The target is a DUF3293 domain-containing protein from Flavobacteriales.

Target sequence: MIPTTLLEAYKATCYEIIDPKVAIFIGQENEALQTFLKENEITNWCFITAWNPFSNALPTEENSALNESLRLDLKDYKILEAQGKDTIGNWPPEPSFFVANISEDQAIALGNKYQQNAIVYGTINETARLITLVPIAS

Starting binder sequence: MSVEERLEKVRERYKRNMREAIEKLNIPPELVEEVKERGFNRMQVMSWEKGVPLTKEEQFEVMKEAAEEVLKEREEQ

Structure prediction before any mutation:
């Protein structure tokens, strides 16, 4: 299950495309993101990682191997290097991918494959939303 | 190594450490699954706060705290 503390951390995270630099926040209006989406003909997208499955930290070598496997699964999509980072600065950036024009069902399937508690998904002209993949702890 | 094998190794490490903690803490059989779930959830929070893997000793302490919390809740009900 997802602890409530961790769910709030996911909602407060900066989900950042590294180049071009575009910061994404859950539920917030985002003109820079919308401009980027329109210019690149992106209608749907996800923000996904294989880092730290079930939110338990692993050694960097193990996490890197998982992310390289996810990169291979994404070979038919346009992807950009990205990172999730704590806006307060206590957590090291978590290597991630921004994935263009992926269906919600496919994004969910990949998040489940890599044992992620949640993914971020969006549609053009809408705010980014968190999709939880496991039950929230009560 | 495949993704599935990597993830299974990670799961087996956590399962083994939780099993050892349950045995050392002498948890009543009827509470084992609740203590495991509580402990795993606390490990997620601690791992997130720490930003690096929990040691086996830290995992044991988390399981001990989870067990104490479960037992206290049962006494208050």
């Amino acid at each position: 299950m997802i602890p409530t503390t961790l769910l709030e951390a996911y909602k407060a995270t900066c989900y950042e495309i590294i180049d071009p630099k575009v910061a994404i926040f859950i539920g917030q209006e985002n003109e820079a993101l919308q401009t980027f989406l329109k210019e690149n003909e992106i209608t749907n997208w996800c923000f996904i990682t294989a880092w730290n499955p079930f939110s338990n930290a692993l050694p960097t070598e193990e996490n890197s191997a998982l992310n390289e496997s996810l990169r291979l699964d994404l070979k038919d999509y346009k992807i950009l290097e990205a990172q999730g980072k704590d806006t307060i600065g206590n957590w090291p950036p978590e290597p991630s991918f921004f994935v263009a024009n992926i269906s919600e069902d496919q994004a969910i399937a990949l998040g489940n494959k890599y044992q992620q508690n949640a993914i971020v998904y969006g549609t053009i002209n809408e705010t980014a939303r968190l999709i939880t993949l496991v039950p929230i702890a009560s | 190594m495949s993704v599935e094998e990597r993830l299974e190794k990670v799961r087996e490490r956590y399962k083994r450490n939780m099993r050892e903690a349950i045995e050392k803490l002498n948890i009543p059989p009827e509470l084992v699954e609740e203590v495991k779930e509580r402990g795993f959830n606390r490990m997620q929070v601690m791992s997130w706060e720490k930003g690096v893997p929990l040691t086996k000793e830290e995992q044991f302490e988390v399981m001990k705290e989870a067990a104490e919390e479960v037992l206290k809740e049962r006494e208050e009900q």

All structures here are computed, and every outcome is a prediction from the modelled interface rather than a measurement.

What happens with aspartate in place of the binder's Val10, a first-helix residue that rests against the target's Phe54 and Leu58?

Result: Predicted binding is reduced, and the candidate cannot be placed reliably on the target. Burying a charge against two hydrophobic side chains is probably costly. The starting binder remains the parent sequence, which is replaced only when a candidate improves on it.

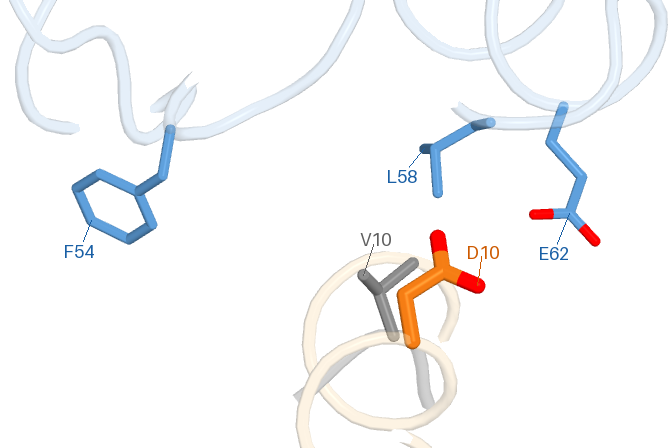
Aspartate (orange) in place of binder Val10 (gray), with the target's Phe54, Leu58 and Glu62 in blue. Each close-up shows one of several predicted models, with close polar atoms joined by dashes; the description keeps to bonds found in a majority of the models.

The binder's Arg13 forms a salt bridge with target Glu62, and its loop residue Pro53 lies against target Ala57, Leu58 and Pro59. What about glutamate in place of Arg13 together with leucine in place of Pro53?

Result: This is a far poorer predicted binder, with no dependable model of the complex. Glutamate could repel target Glu62, and leucine could loosen the binder's loop, but the two effects cannot be separated.

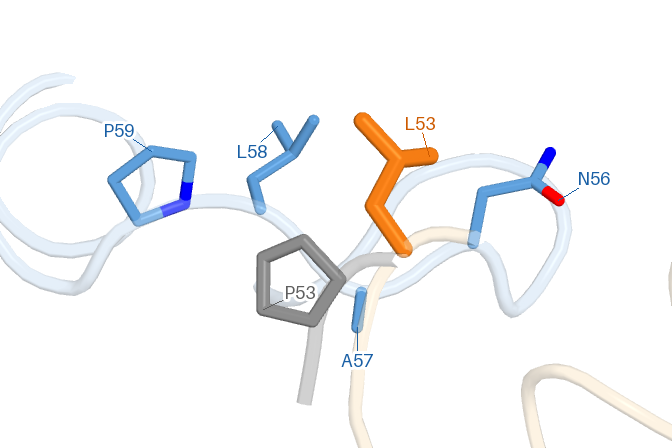
Leucine in place of binder Pro53, beside target Asn56, Ala57, Leu58 and Pro59.

Val45, in the binder's second helix, contacts target Pro3 and Thr5, while Gly51 in its loop grazes target Ala57, Trp91 and Pro92. How does it fare with glutamine in place of Val45 and glutamate in place of Gly51?

Result: The pair is predicted to be very damaging, and the bound arrangement is uncertain. Glutamine may suit a small nonpolar contact poorly, or glutamate may crowd the loop; either could be responsible.

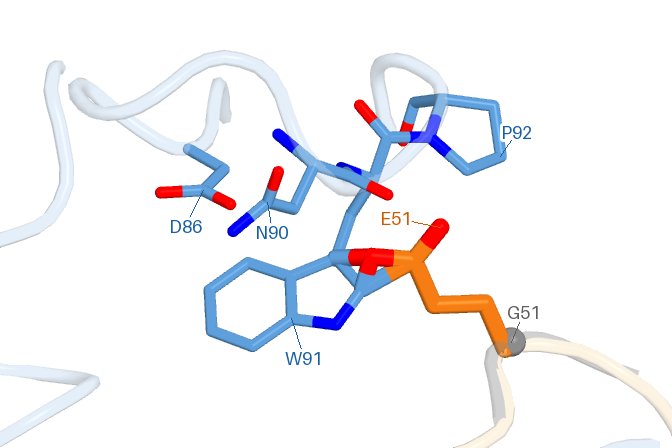
Glutamate in place of binder Gly51, near target Asp86, Asn90, Trp91 and Pro92.

Near the start of the binder's first helix, Val3 touches target Lys113 and Tyr114. What does methionine in place of Val3 do?

Result: Predicted affinity is lower. Methionine keeps both neighbours and reaches target Ser69, while binder Glu37 loses contact with target Met1. The longer side chain may shift how the binder sits.

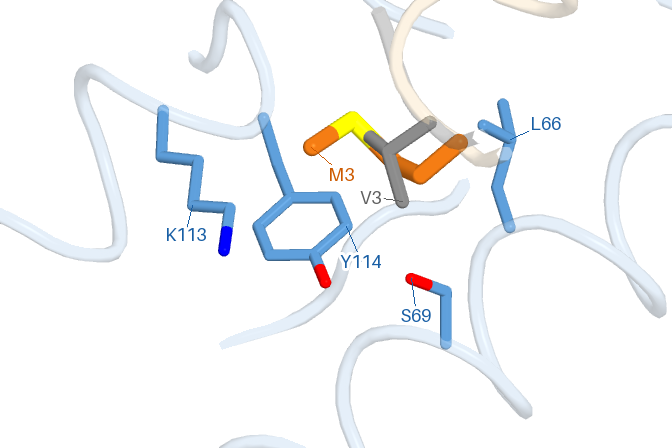
Methionine in place of binder Val3, among target Leu66, Ser69, Lys113 and Tyr114.

What about isoleucine in place of the binder's Val10, next to target Phe54 and Leu58?

Result: Predicted binding is improved, and Ile10 enters the parent sequence. It touches the same two target residues, so its extra carbon probably fills this hydrophobic site more snugly, without the charge that aspartate brings.

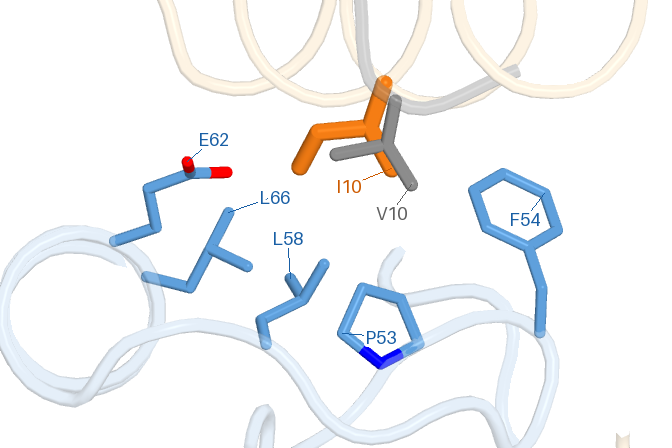
Isoleucine in place of binder Val10, with target Pro53, Phe54, Leu58, Glu62 and Leu66.

Binder Arg11 leans on target Phe54 and hydrogen-bonds to target Gln115. What is the effect of asparagine in place of Arg11?

Result: The mutation is predicted to be tolerated, but is not carried forward. Asparagine retains the hydrogen bond, which may be the part that matters. It leaves target Phe54, as does binder Ile10, and the salt bridge from binder Glu4 to target Lys113 also goes.

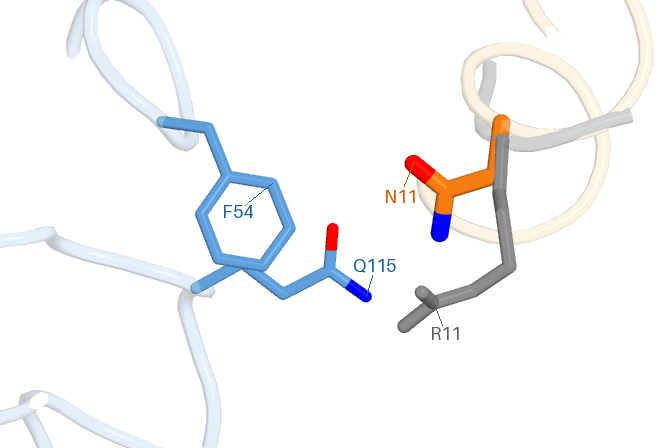
Asparagine in place of binder Arg11, beside target Phe54 and Gln115.

Lys50, at the end of the binder's second helix, has no consistent partner on the target. What comes of arginine in place of Lys50?

Result: Predicted binding is essentially unchanged, so lysine stays. Arginine finds no lasting partner either and preserves the charge, which likely explains the indifference.

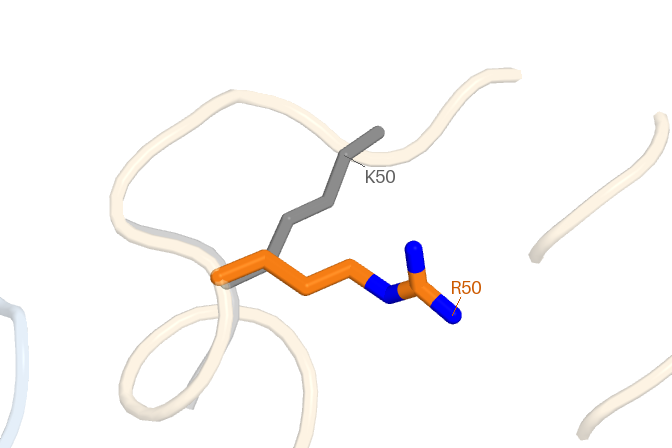
Arginine in place of binder Lys50, with no target residue near enough to draw.

Binder Leu7 sits against target Pro53, Leu66 and Gln115, and binder Phe40 against target Phe54. What happens with isoleucine in place of Leu7 and methionine in place of Phe40?

Result: Together they are predicted to weaken binding. Isoleucine keeps leucine's partners and adds target Tyr114, but methionine makes no stable contact, and binder Arg13 loses its salt bridge. Lost aromatic packing or a shifted first helix could each contribute.

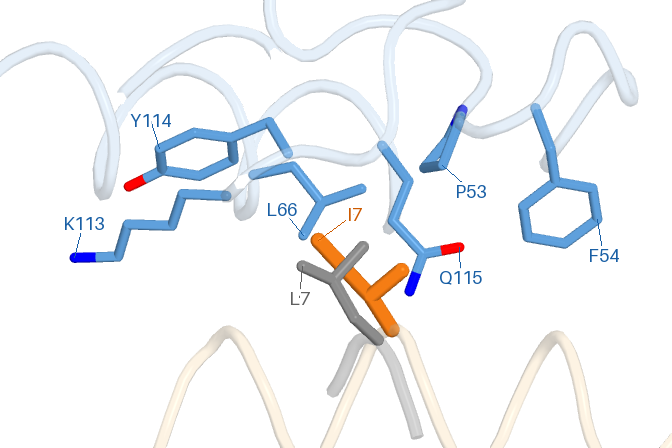
Isoleucine in place of binder Leu7, among target residues including Pro53, Leu66, Tyr114 and Gln115.

In the binder's second helix, Glu37 touches target Met1, while Lys50 lacks a regular contact. What about phenylalanine in place of Glu37 with arginine in place of Lys50?

Result: Predicted affinity is much lower. Phenylalanine contacts target Met1 and Ala137, and arginine brushes target Trp91, but binder Trp48 loses target Thr5 and Ile88. Since the arginine is tolerated alone, the ring is the likelier cause, perhaps by unsettling the helix that carries Trp48.

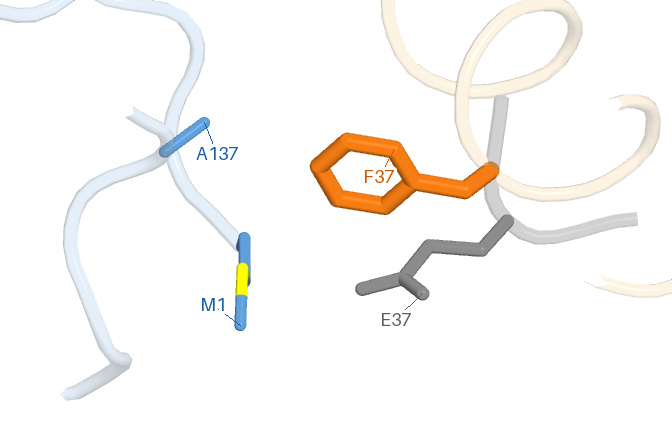
Phenylalanine in place of binder Glu37, near target Met1 and Ala137.

How does the binder respond to glutamine in place of Arg6, which lies along target Ala65 and Leu66?

Result: Predicted affinity is about the same, and the parent sequence stands. Glutamine only skims those two residues, suggesting that close packing here contributes little.

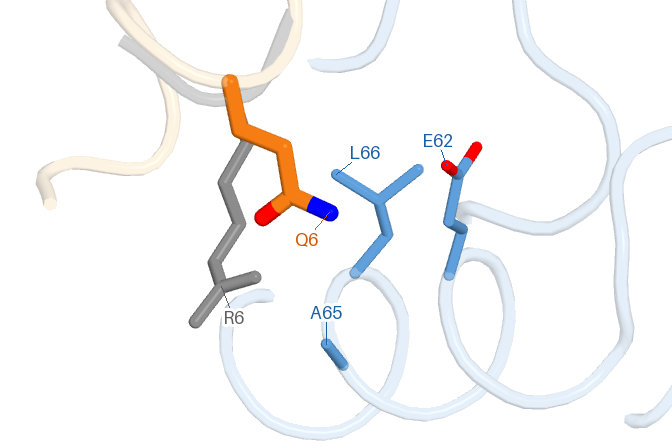
Glutamine in place of binder Arg6, with target Glu62, Ala65 and Leu66.

Binder Arg11 contacts target Phe54 and Gln115, while Asn41 in the second helix only just reaches target Met1, Pro3 and Ala137. What follows from asparagine in place of Arg11 plus methionine in place of Asn41?

Result: This candidate is a better predicted binder, and both mutations join the parent sequence. Asparagine keeps the hydrogen bond to target Gln115, and methionine settles against target Met1 and Ala137. Because the asparagine alone makes little difference, the gain probably comes from methionine's nonpolar packing.

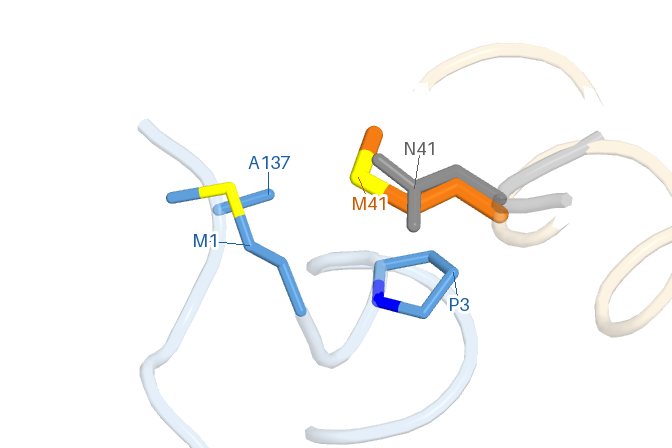
Methionine in place of binder Asn41, beside target Met1, Pro3 and Ala137.

Tyr14, in the binder's first helix, rests on target Asn56. What does phenylalanine in place of Tyr14 do?

Result: It leaves predicted binding about unchanged and is not kept. The ring touches target Asn56 and now Leu58, and the tyrosine hydroxyl appears dispensable.

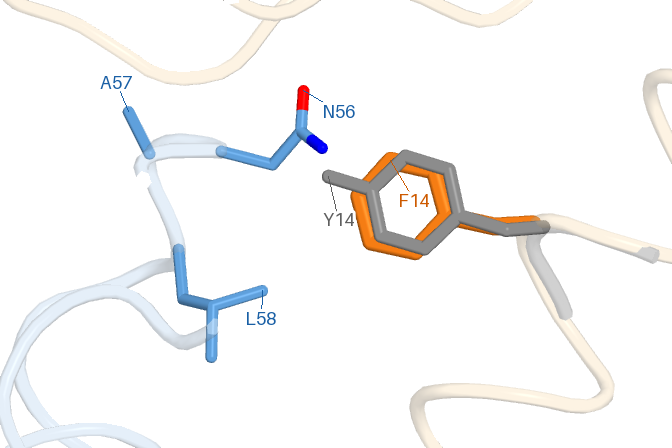
Phenylalanine in place of binder Tyr14, with target Asn56, Ala57 and Leu58.

And what about tryptophan in place of binder Tyr14, at that same contact with target Asn56?

Result: The mutation is predicted to be advantageous, and the parent sequence takes on Trp14. It spans target Pro53, Asn56 and Leu58, and binder Glu4 regains its salt bridge with target Lys113. The double ring plausibly covers more of this target loop than either single ring can.

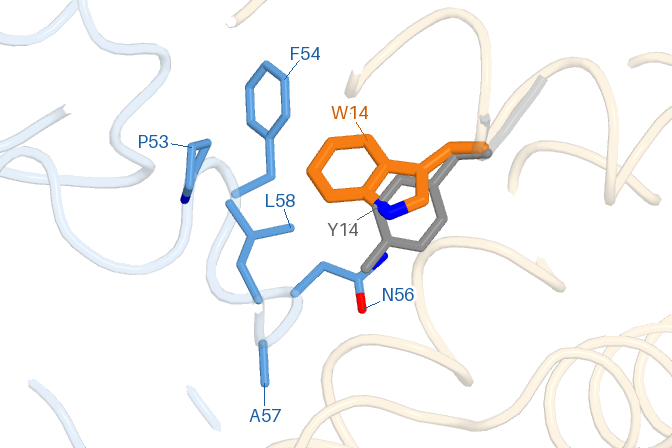
Tryptophan in place of binder Tyr14, with target Pro53, Phe54, Asn56, Ala57 and Leu58.

Binder Phe40 now lies against target Phe54 and Asn56. What is the effect of tyrosine in place of Phe40?

Result: Predicted binding is reduced. Tyrosine holds no consistent contact with the target, perhaps because its hydroxyl lacks room or a polar partner and pushes the ring away.

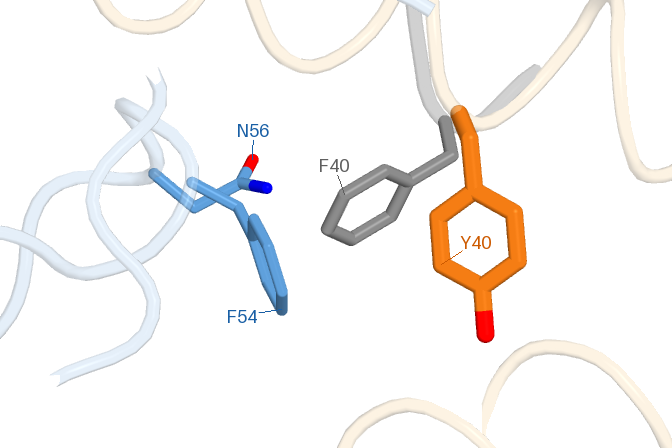
Tyrosine in place of binder Phe40, near target Phe54 and Asn56.

Binder Trp14 covers target Pro53, Asn56 and Leu58, and the binder's own Pro53 meets target Ala57, Leu58 and Pro59. How does the binder fare with tyrosine in place of Trp14 and phenylalanine in place of Pro53?

Result: The pair is predicted to weaken binding greatly. Tyrosine retains only target Asn56, while phenylalanine keeps proline's partners. The loss exceeds what undoing the tryptophan should cost, which implicates the loop mutation too. Its contacts do not explain why, though proline's rigidity may matter.

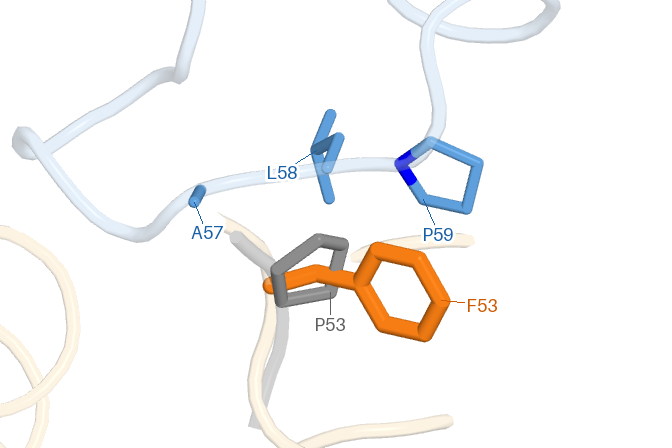
Phenylalanine in place of binder Pro53, beside target Ala57, Leu58 and Pro59.

What happens with lysine in place of binder Arg13, the salt-bridge partner of target Glu62?

Result: Predicted affinity is far lower. Despite its positive charge, lysine forms no lasting contact, and the neighbouring binder Trp14 loses target Pro53, Asn56 and Leu58. Arginine's reach and its broad hydrogen-bonding tip may both secure the bridge and help seat the tryptophan.

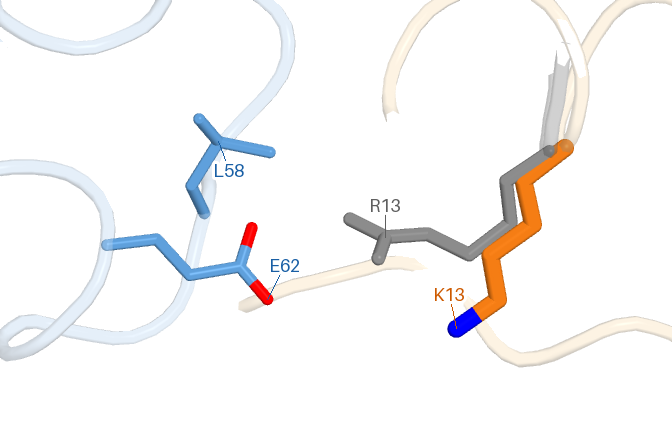
Lysine in place of binder Arg13, with target Leu58 and Glu62.

Binder Trp14 lies across target Pro53, Asn56 and Leu58, whereas Arg42 in the second helix has no regular target contact. What about tyrosine in place of Trp14 with lysine in place of Arg42?

Result: The candidate is a poorer predicted binder. Tyrosine again touches only target Asn56, lysine finds no partner, and binder Glu4 loses its salt bridge. Giving up the tryptophan is probably enough to explain this.

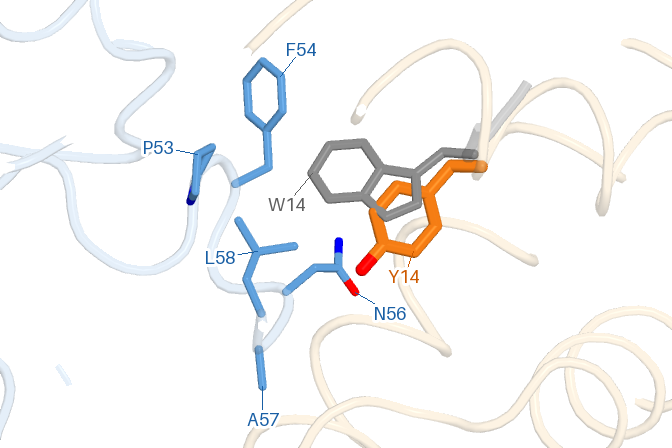
Tyrosine in place of binder Trp14, with target Pro53, Phe54, Asn56, Ala57 and Leu58.

In the current parent sequence, Val3 contacts target Ser69 and Tyr114. What does histidine in place of Val3 do?

Result: It is predicted to be damaging. Histidine touches target Lys113 and Tyr114, while binder Glu4 loses its bridge to that lysine and binder Trp14 loses target Leu58. As with methionine, a larger side chain here seems to disturb contacts elsewhere.

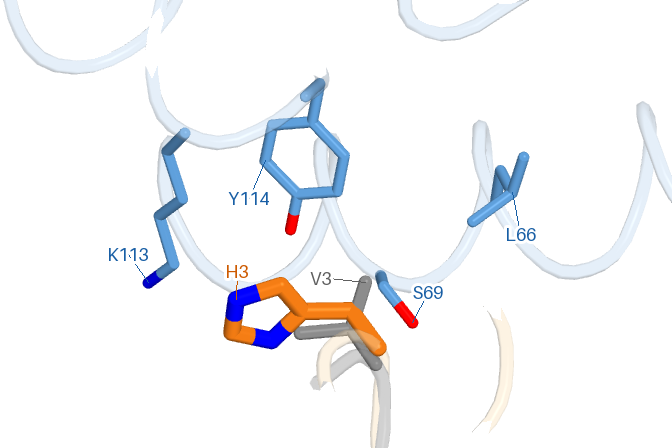
Histidine in place of binder Val3, among target Leu66, Ser69, Lys113 and Tyr114.

The best design overall has isoleucine in place of Val10, asparagine in place of Arg11, tryptophan in place of Tyr14 and methionine in place of Asn41. It is a far better predicted binder than the starting sequence, and its interface is modelled with confidence.

Final binder sequence: MSVEERLEKINERWKRNMREAIEKLNIPPELVEEVKERGFMRMQVMSWEKGVPLTKEEQFEVMKEAAEEVLKEREEQ

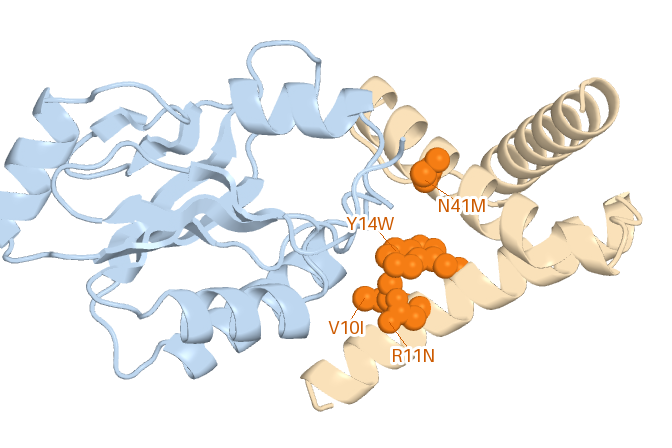
The final complex, with the target pale blue, the binder pale orange and the side chains that differ from the start as orange spheres.

What does this target want from a binder? Along the binder's first helix, the predictions favor a compact valine at position 3 beside target Tyr114, isoleucine at 10 against target Leu58, and tryptophan at 14 across target Pro53, Asn56 and Leu58. They strongly favor arginine over lysine at 13, paired with target Glu62. Position 6 accepts glutamine, and position 11 accepts either arginine or asparagine as a hydrogen-bond partner for target Gln115.

On the second helix, they favor phenylalanine at 40 against target Phe54 and, probably, methionine at 41 near target Met1. Binder Gln44, Ser47 and Trp48 supply hydrogen bonds and packing in the final model, though no mutation tests them. Keeping the binder's Val45, Gly51 and Pro53 looks prudent, on the evidence of paired mutations only.

The predictions argue against a negative charge at binder position 10, larger residues at 3, tyrosine at 40 and probably a bulky ring at 37. They tend to favor added nonpolar bulk where it fills out an existing contact while the binder's Arg13, Trp14 and Trp48 stay in place.